Side-chain replacements in an antibody Fv against RimM

The target is the PRC barrel domain of ribosome maturation factor RimM from Shewanella putrefaciens.

Target sequence: EDEFYWRDLIGCEVVNTTGYNMGIVDQIVETGSNDVLLVKANAKDSFGKVERMIPFVPEQFIKTVDVQGKQILVDWDPDF

Starting Fv, numbered sequentially along each chain: VH: QVQLQESGPGLVKPSETLSLTCTVSGFSISSANWHWVRQAPGKGLEWLGVIYKTGITDYNTPFTSRLTISVDTSKNQFSLKLSSVTAADTAVYYCAREEKLAFLHWGQGTLVTVSS VL: EIVLTQSPDFQSVTPKEKVTITCRASQSIYYSLHWYQQKPDQSPKLLIKHASELLSGIPSRFSGSGSGTDFTLTINSLEAEDAATYYCQQSFDDPRTFGQGTKLEIK

All structures and outcomes here are computed predictions, not measurements, and real binding may differ.

1. Carrying heavy-chain N33S, the binder is predicted to hold the target more weakly than the starting design, which remains the incumbent, or best design so far. In CDR-H1, N33 hydrogen-bonds to the backbone of target S46. Serine is also polar but shorter, so it may fall short of that partner. The variant cannot be placed reliably on the target, so this remains an inference.

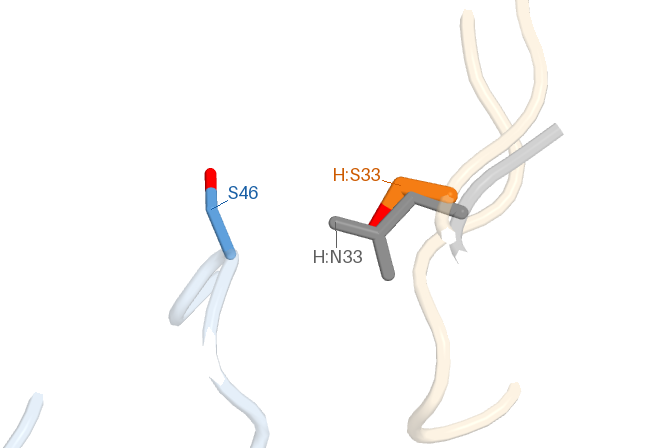
Heavy-chain N33S, with the old side chain in gray, the new one in orange and target S46 in blue. In every panel, a dashed line is a polar contact in that particular model; a bond that most other predictions lack is treated as absent in the text.

2. Here's what heavy-chain Y52E with light-chain Y31L does to this binder: it sharply lowers predicted affinity. Heavy-chain Y52 rests against target K44 and S46, while light-chain Y31 lies against target T18 and shares a backbone hydrogen bond with it. With both rings gone, no dependable binding arrangement emerges. Lost packing is a plausible cause, but neither replacement can be blamed alone.

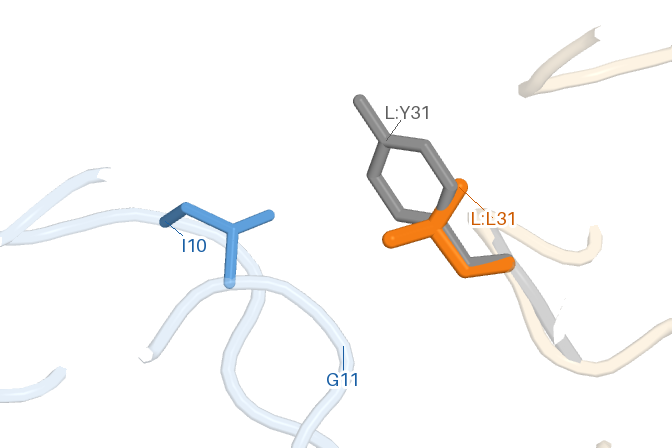
Light-chain Y31L near target I10 and G11, with the old binder laid onto the new pose.

3. In silico, heavy-chain Y52L with light-chain D93T probably lowers affinity, so the incumbent stays. Leucine keeps the tyrosine's contacts with target K44 and S46, and light-chain position 93 has no stable partner either way. Elsewhere, heavy-chain K53 gains a salt bridge to target D79, and heavy-chain I56 and T57 engage target K44. However, light-chain Y30 loses target G19 and light-chain Y31 loses target T18, which may outweigh those gains.

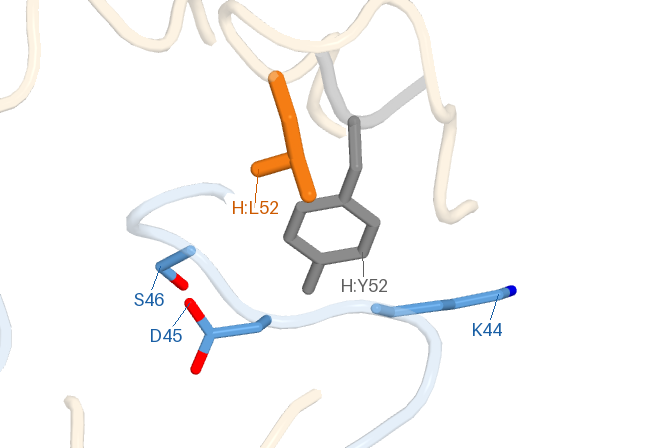
Heavy-chain Y52L beside target K44, D45 and S46.

4. With light-chain Y31K, affinity is expected to increase, and this variant becomes the incumbent. Lysine lies against target T18 and keeps the backbone-to-backbone hydrogen bond, just as tyrosine does, so the contacts do not explain the gain. A positive charge may suit this acidic target, at least in this sequence background, but no new salt bridge appears.

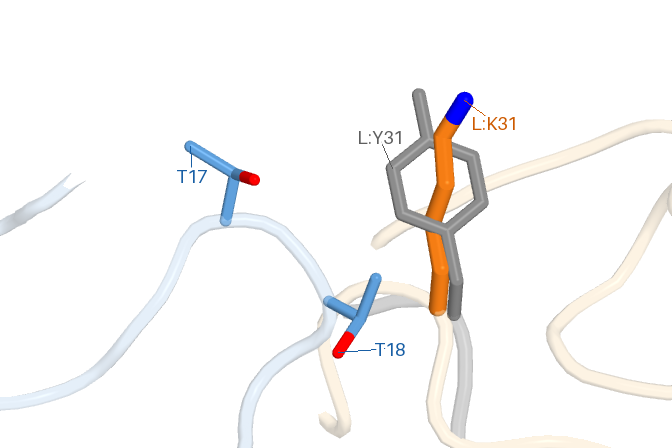
Light-chain Y31K beside target T17 and T18.

5. Carrying heavy-chain E98S and light-chain R96Q, the binder forms a far weaker predicted interaction than the incumbent. Before the change, heavy-chain E98 hydrogen-bonds to target S46 and light-chain R96 grazes the same serine. Afterward, the binder's placement is uncertain. The two charged side chains may help shape a polar site for that serine, though their separate contributions are unknown.

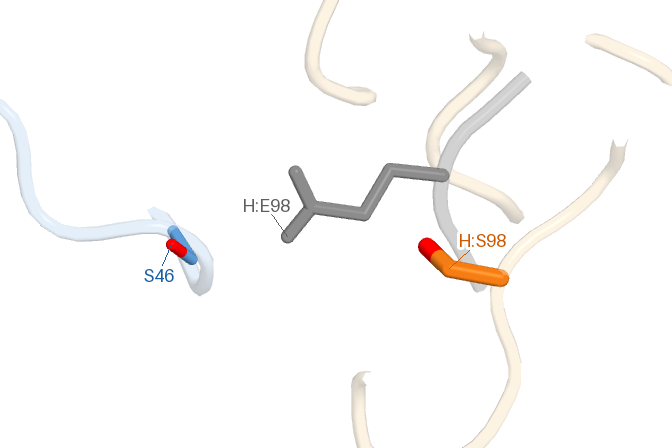
Heavy-chain E98S beside target S46.

6. Here's what light-chain Y30V does: it leaves predicted affinity about unchanged, and it is not kept. The tyrosine covers target V15, T18 and G19 and hydrogen-bonds to target Q71. Valine retains only the T18 and G19 contacts, while heavy-chain T54 picks up target G48. A smaller nonpolar group apparently serves here, which suggests the hydrogen bond is dispensable.

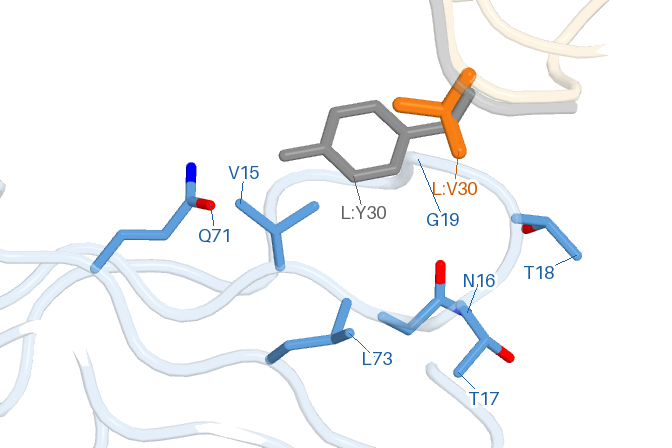
Light-chain Y30V among target V15, T18, G19, Q71 and L73.

7. In silico, heavy-chain Y52Q should lower affinity greatly. Glutamine hydrogen-bonds to the backbone of target K44 and D45 and still meets S46, but loses the ring's packing against K44. Nearby, heavy-chain K53 trades target F47 and G48 for a salt bridge with D79, and heavy-chain I56 leaves target A43. New hydrogen bonds must repay the cost of stripping water from polar groups, and here they seem a poor substitute for nonpolar contact.

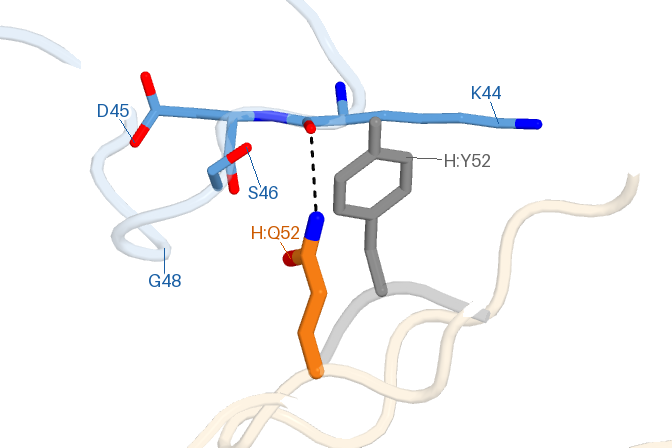
Heavy-chain Y52Q beside target K44, D45, S46 and G48.

8. With heavy-chain Y52L and light-chain S32G, affinity is expected to stay about where it is, so the incumbent stands. Leucine keeps contact with target K44 but not S46. Glycine gives up the serine's hydrogen bonds to the target T18 backbone and only skims T18 and G19. New packing by light-chain Y30, H50 and F92, against target L73, T18 and V15 respectively, may offset this and the contacts lost by heavy-chain K53 and I56.

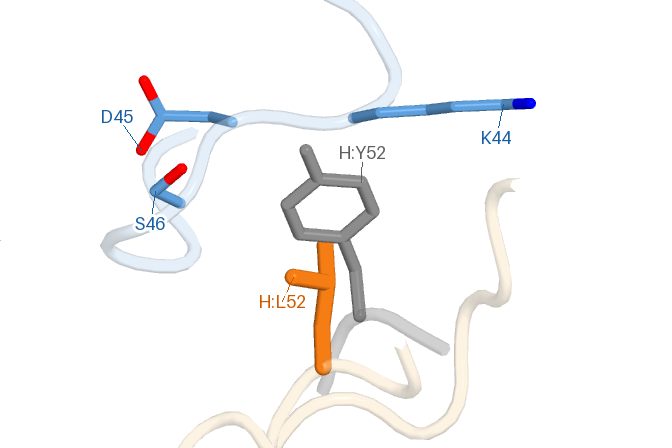
Heavy-chain Y52L with target K44, D45 and S46.

9. Carrying heavy-chain Y52L and light-chain S91Y, the binder is predicted to bind slightly more strongly, and both replacements join light-chain Y31K in the incumbent. Leucine again leans on target K44, whose long hydrocarbon stem suits a nonpolar neighbor. Light-chain Y91 just reaches target T18, where serine has no lasting contact, and heavy-chain K53 loses target G48. The new ring may fill spare room, but these contacts offer little explanation for the small gain.

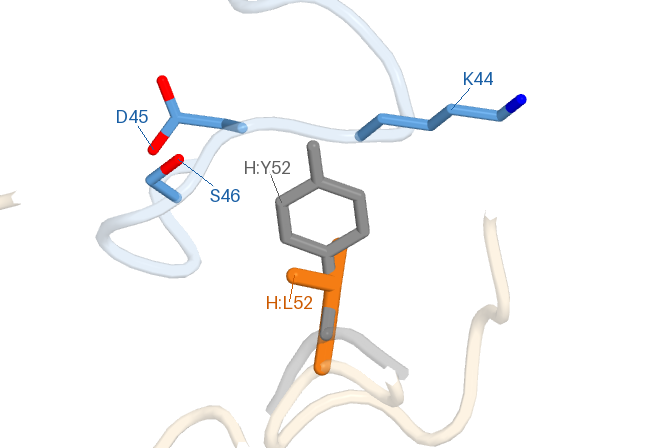
Heavy-chain Y52L next to target K44, D45 and S46.

10. Here's what heavy-chain E99D with light-chain P95T does: it greatly reduces computed affinity. Neither position steadily contacts the target, before or after. Yet light-chain Y30 slips from target V15 and T18 toward T17, and heavy-chain I56 loses target K44, despite some new contacts elsewhere. Shortening an acidic side chain or removing a rigid proline may reshape the CDR3 loops and disturb the interface indirectly.

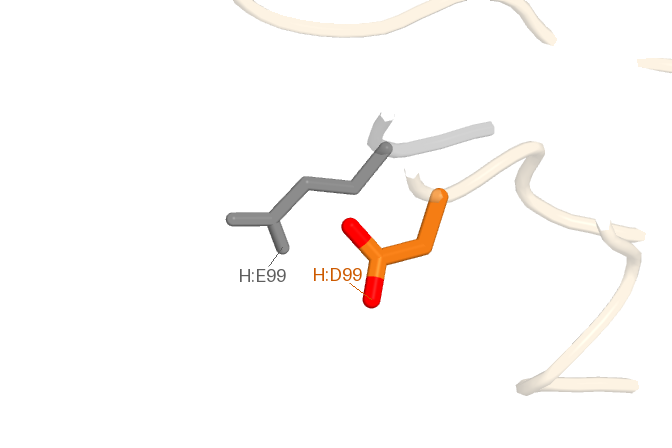
Heavy-chain E99D, with no target residue close enough to draw.

11. In silico, light-chain S52T should not appreciably alter affinity, and it is not carried forward. This CDR-L2 position makes no persistent target contact as serine or threonine, so the extra methyl group presumably has little to act on. Light-chain Y30 loses its contact with target T18 at no evident cost.

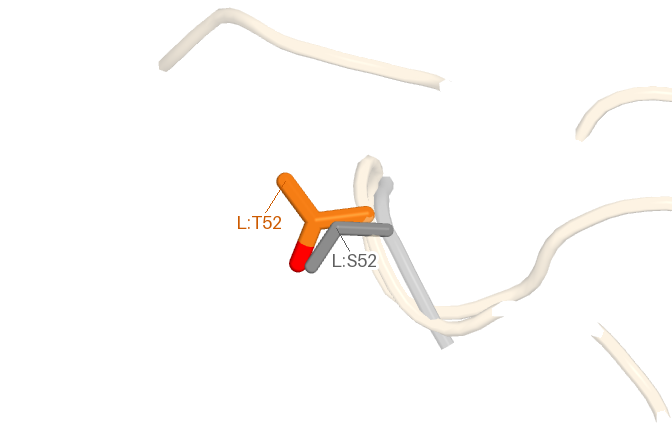
Light-chain S52T, with no target residue near enough to show.

12. With light-chain Y30N, affinity is expected to fall steeply. Asparagine preserves the hydrogen bond to target Q71 but no longer covers V15, T18 and G19. Light-chain K31 and S32 also lose their hydrogen bonds to target T18, and new ones from light-chain S32 and Y91 apparently fail to compensate. Compare valine, which keeps some packing without the Q71 bond and is tolerated: nonpolar contact seems to be what matters here.

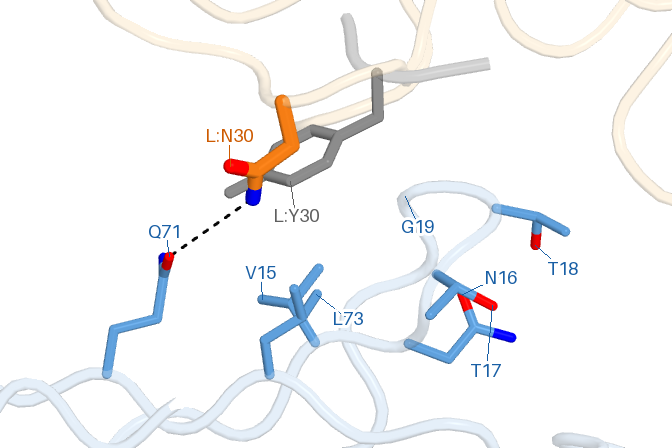
Light-chain Y30N among target V15, T18, G19, Q71 and L73.

13. Carrying heavy-chain T57E and light-chain S32T, the binder forms a stronger predicted interaction and becomes the incumbent. Light-chain S32 hydrogen-bonds to the backbone of target T18, whereas threonine, with its added methyl group, nestles against T18 and G19. Heavy-chain position 57 only brushes target K44 in either form, and some packing is lost elsewhere. A snugger threonine or a longer-range attraction between glutamate and that lysine could help, but this variant cannot separate them.

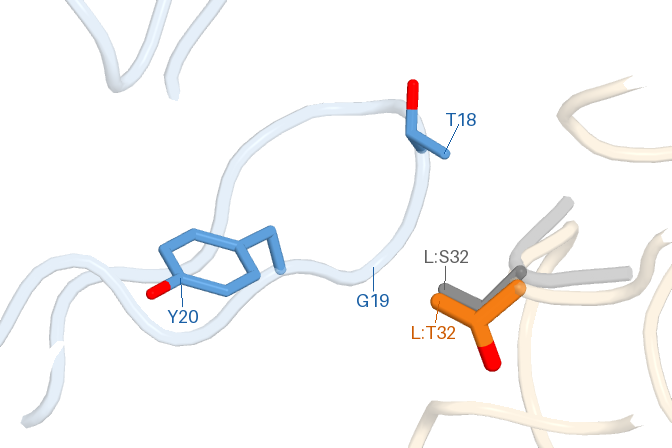
Light-chain S32T beside target T18, G19 and Y20.

14. Here's what heavy-chain L52Y with light-chain K31M does: it lowers predicted affinity. The restored tyrosine meets target S46 as well as K44, and methionine keeps the lysine's contacts with target T18. Heavy-chain I56 and E98 regain contacts, while heavy-chain K53 loses target F47. That loss or the missing light-chain charge may matter, but the contacts give no clear explanation.

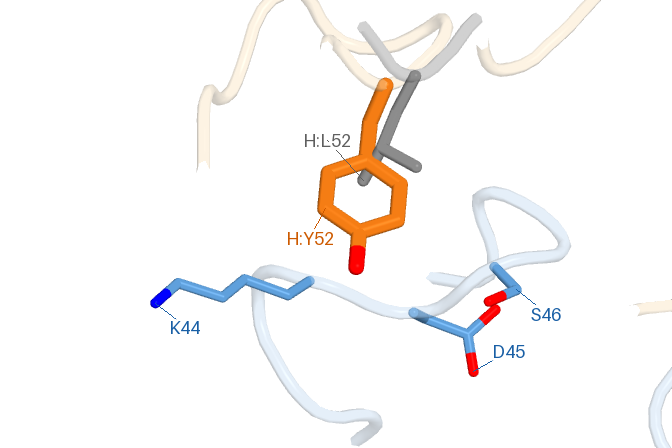
Heavy-chain L52Y beside target K44, D45 and S46.

15. In silico, light-chain Y30F/K31Y should leave affinity much the same, so the incumbent remains. Phenylalanine still covers target V15 and G19 but lacks the hydroxyl that bonds to Q71, again suggesting that bond is optional. Tyrosine at light-chain position 31 keeps the contacts with target T18. Lysine's earlier advantage may therefore depend on its surroundings, or its loss may be balanced by the phenylalanine.

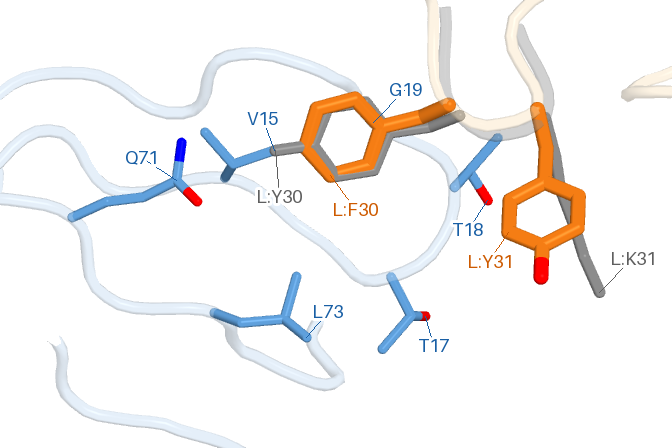
Light-chain Y30F/K31Y among target V15, T18, G19 and Q71.

16. With heavy-chain I56M and light-chain D94W, affinity is expected to stay roughly level, and neither is adopted. Both original residues make only glancing contact. Methionine settles against target A43 and K44, while tryptophan lies along K44 and hydrogen-bonds to its backbone. Light-chain R96 also gains a hydrogen bond to target S46. The costs of ordering larger side chains, or of removing an acid near a lysine, may cancel these additions.

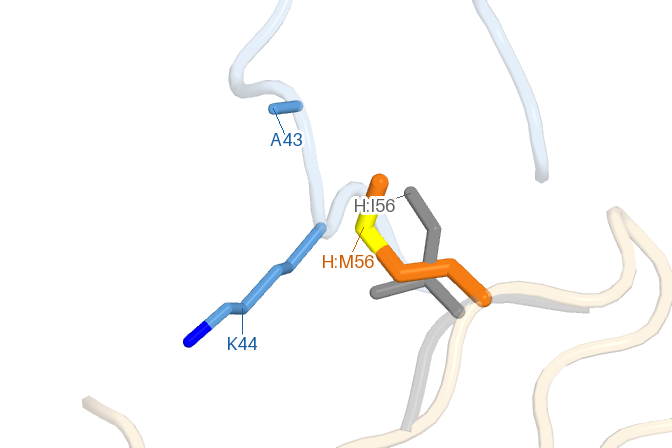
Heavy-chain I56M beside target A43 and K44.

17. Carrying heavy-chain D58Q and light-chain Y30L, the binder is predicted to bind far more weakly, and no trustworthy pose is found. Heavy-chain D58 forms a salt bridge with target K44, which neutral glutamine cannot reproduce. Light-chain Y30 contacts target V15, G19 and Q71. Since valine and phenylalanine appear tolerable there, the missing salt bridge is the likelier cause, although it is not tested alone.

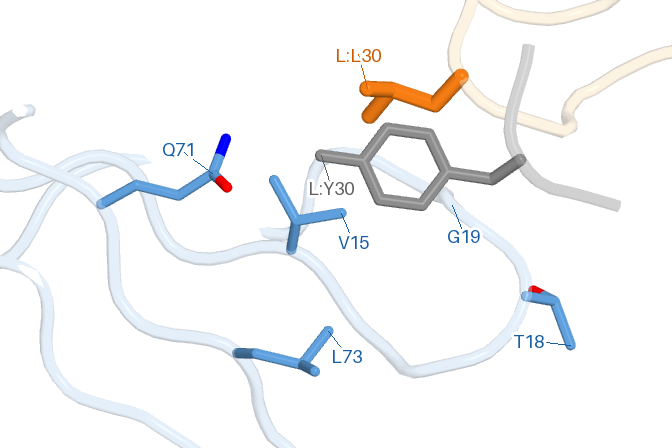
Light-chain Y30L among target V15, T18, G19, Q71 and L73.

18. Here's what light-chain K31M/T32G does: it lowers computed affinity by a wide margin. Methionine stays against target T18, but the backbone hydrogen bond disappears, and glycine scarcely reaches the target T18 and G19 surface that threonine covers. Light-chain Y30 also loses target G19 while gaining L73, and light-chain Y91 gains a hydrogen bond to target T18. Together, the replacements plausibly loosen CDR-L1's fit to this target loop.

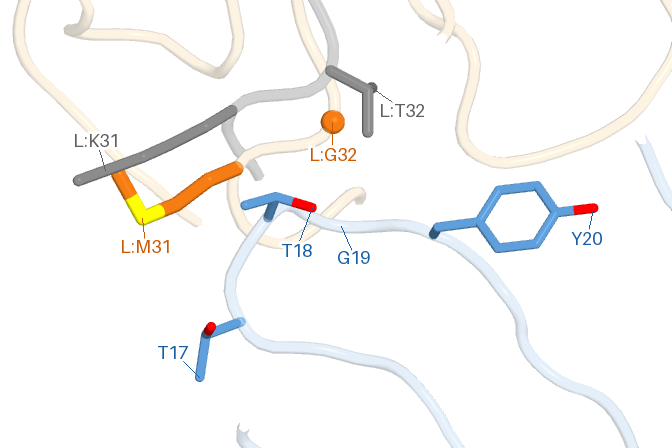
Light-chain K31M/T32G beside target T17, T18, G19 and Y20.

The best design overall is variant 13, which carries heavy-chain Y52L/T57E and light-chain Y31K/S32T/S91Y. It is predicted to bind far better than the starting design, with a confidently modeled interface.

Final sequence: VH: QVQLQESGPGLVKPSETLSLTCTVSGFSISSANWHWVRQAPGKGLEWLGVILKTGIEDYNTPFTSRLTISVDTSKNQFSLKLSSVTAADTAVYYCAREEKLAFLHWGQGTLVTVSS VL: EIVLTQSPDFQSVTPKEKVTITCRASQSIYKTLHWYQQKPDQSPKLLIKHASELLSGIPSRFSGSGSGTDFTLTINSLEAEDAATYYCQQYFDDPRTFGQGTKLEIK

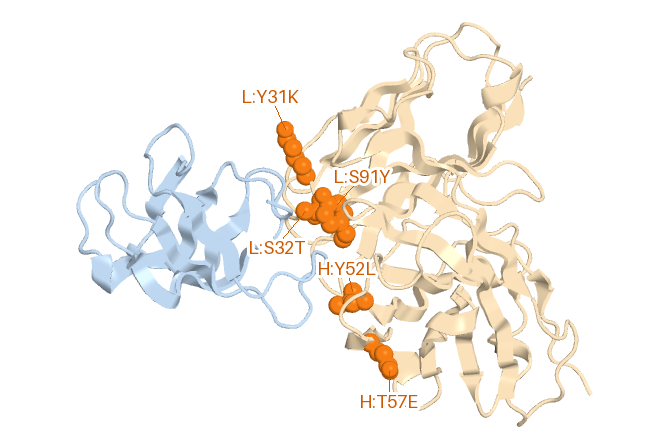
The whole final complex, with the target in pale blue, the binder in pale orange and side chains that differ from the start as orange spheres.

The predictions favor a binder that holds two target loops at once. At the loop spanning target A43 to G48, they favor leucine or tyrosine at heavy-chain position 52 against target K44, with acidic heavy-chain D58 pairing with that lysine's charge. Heavy-chain N33 supplies a hydrogen bond to the target S46 backbone. Heavy-chain K53 and L101 both meet target F47, and L101 also meets target Y20, though neither position is varied.

At the loop around target T18 and G19, the predictions favor an aromatic or nonpolar side chain at light-chain position 30 and an intact backbone hydrogen bond from light-chain position 31, where lysine helps in at least one background. Threonine at light-chain position 32 is favored in combination with heavy-chain E57.

The predictions argue against polar amides at heavy-chain position 52 or light-chain position 30, and against shortening heavy-chain N33. Paired replacements also suggest caution with methionine at light-chain position 31, and with changes to heavy-chain D58, E98 and E99 or light-chain P95 and R96, even where direct contact is scant. Preserving the fit at both loops appears to matter more than adding contacts.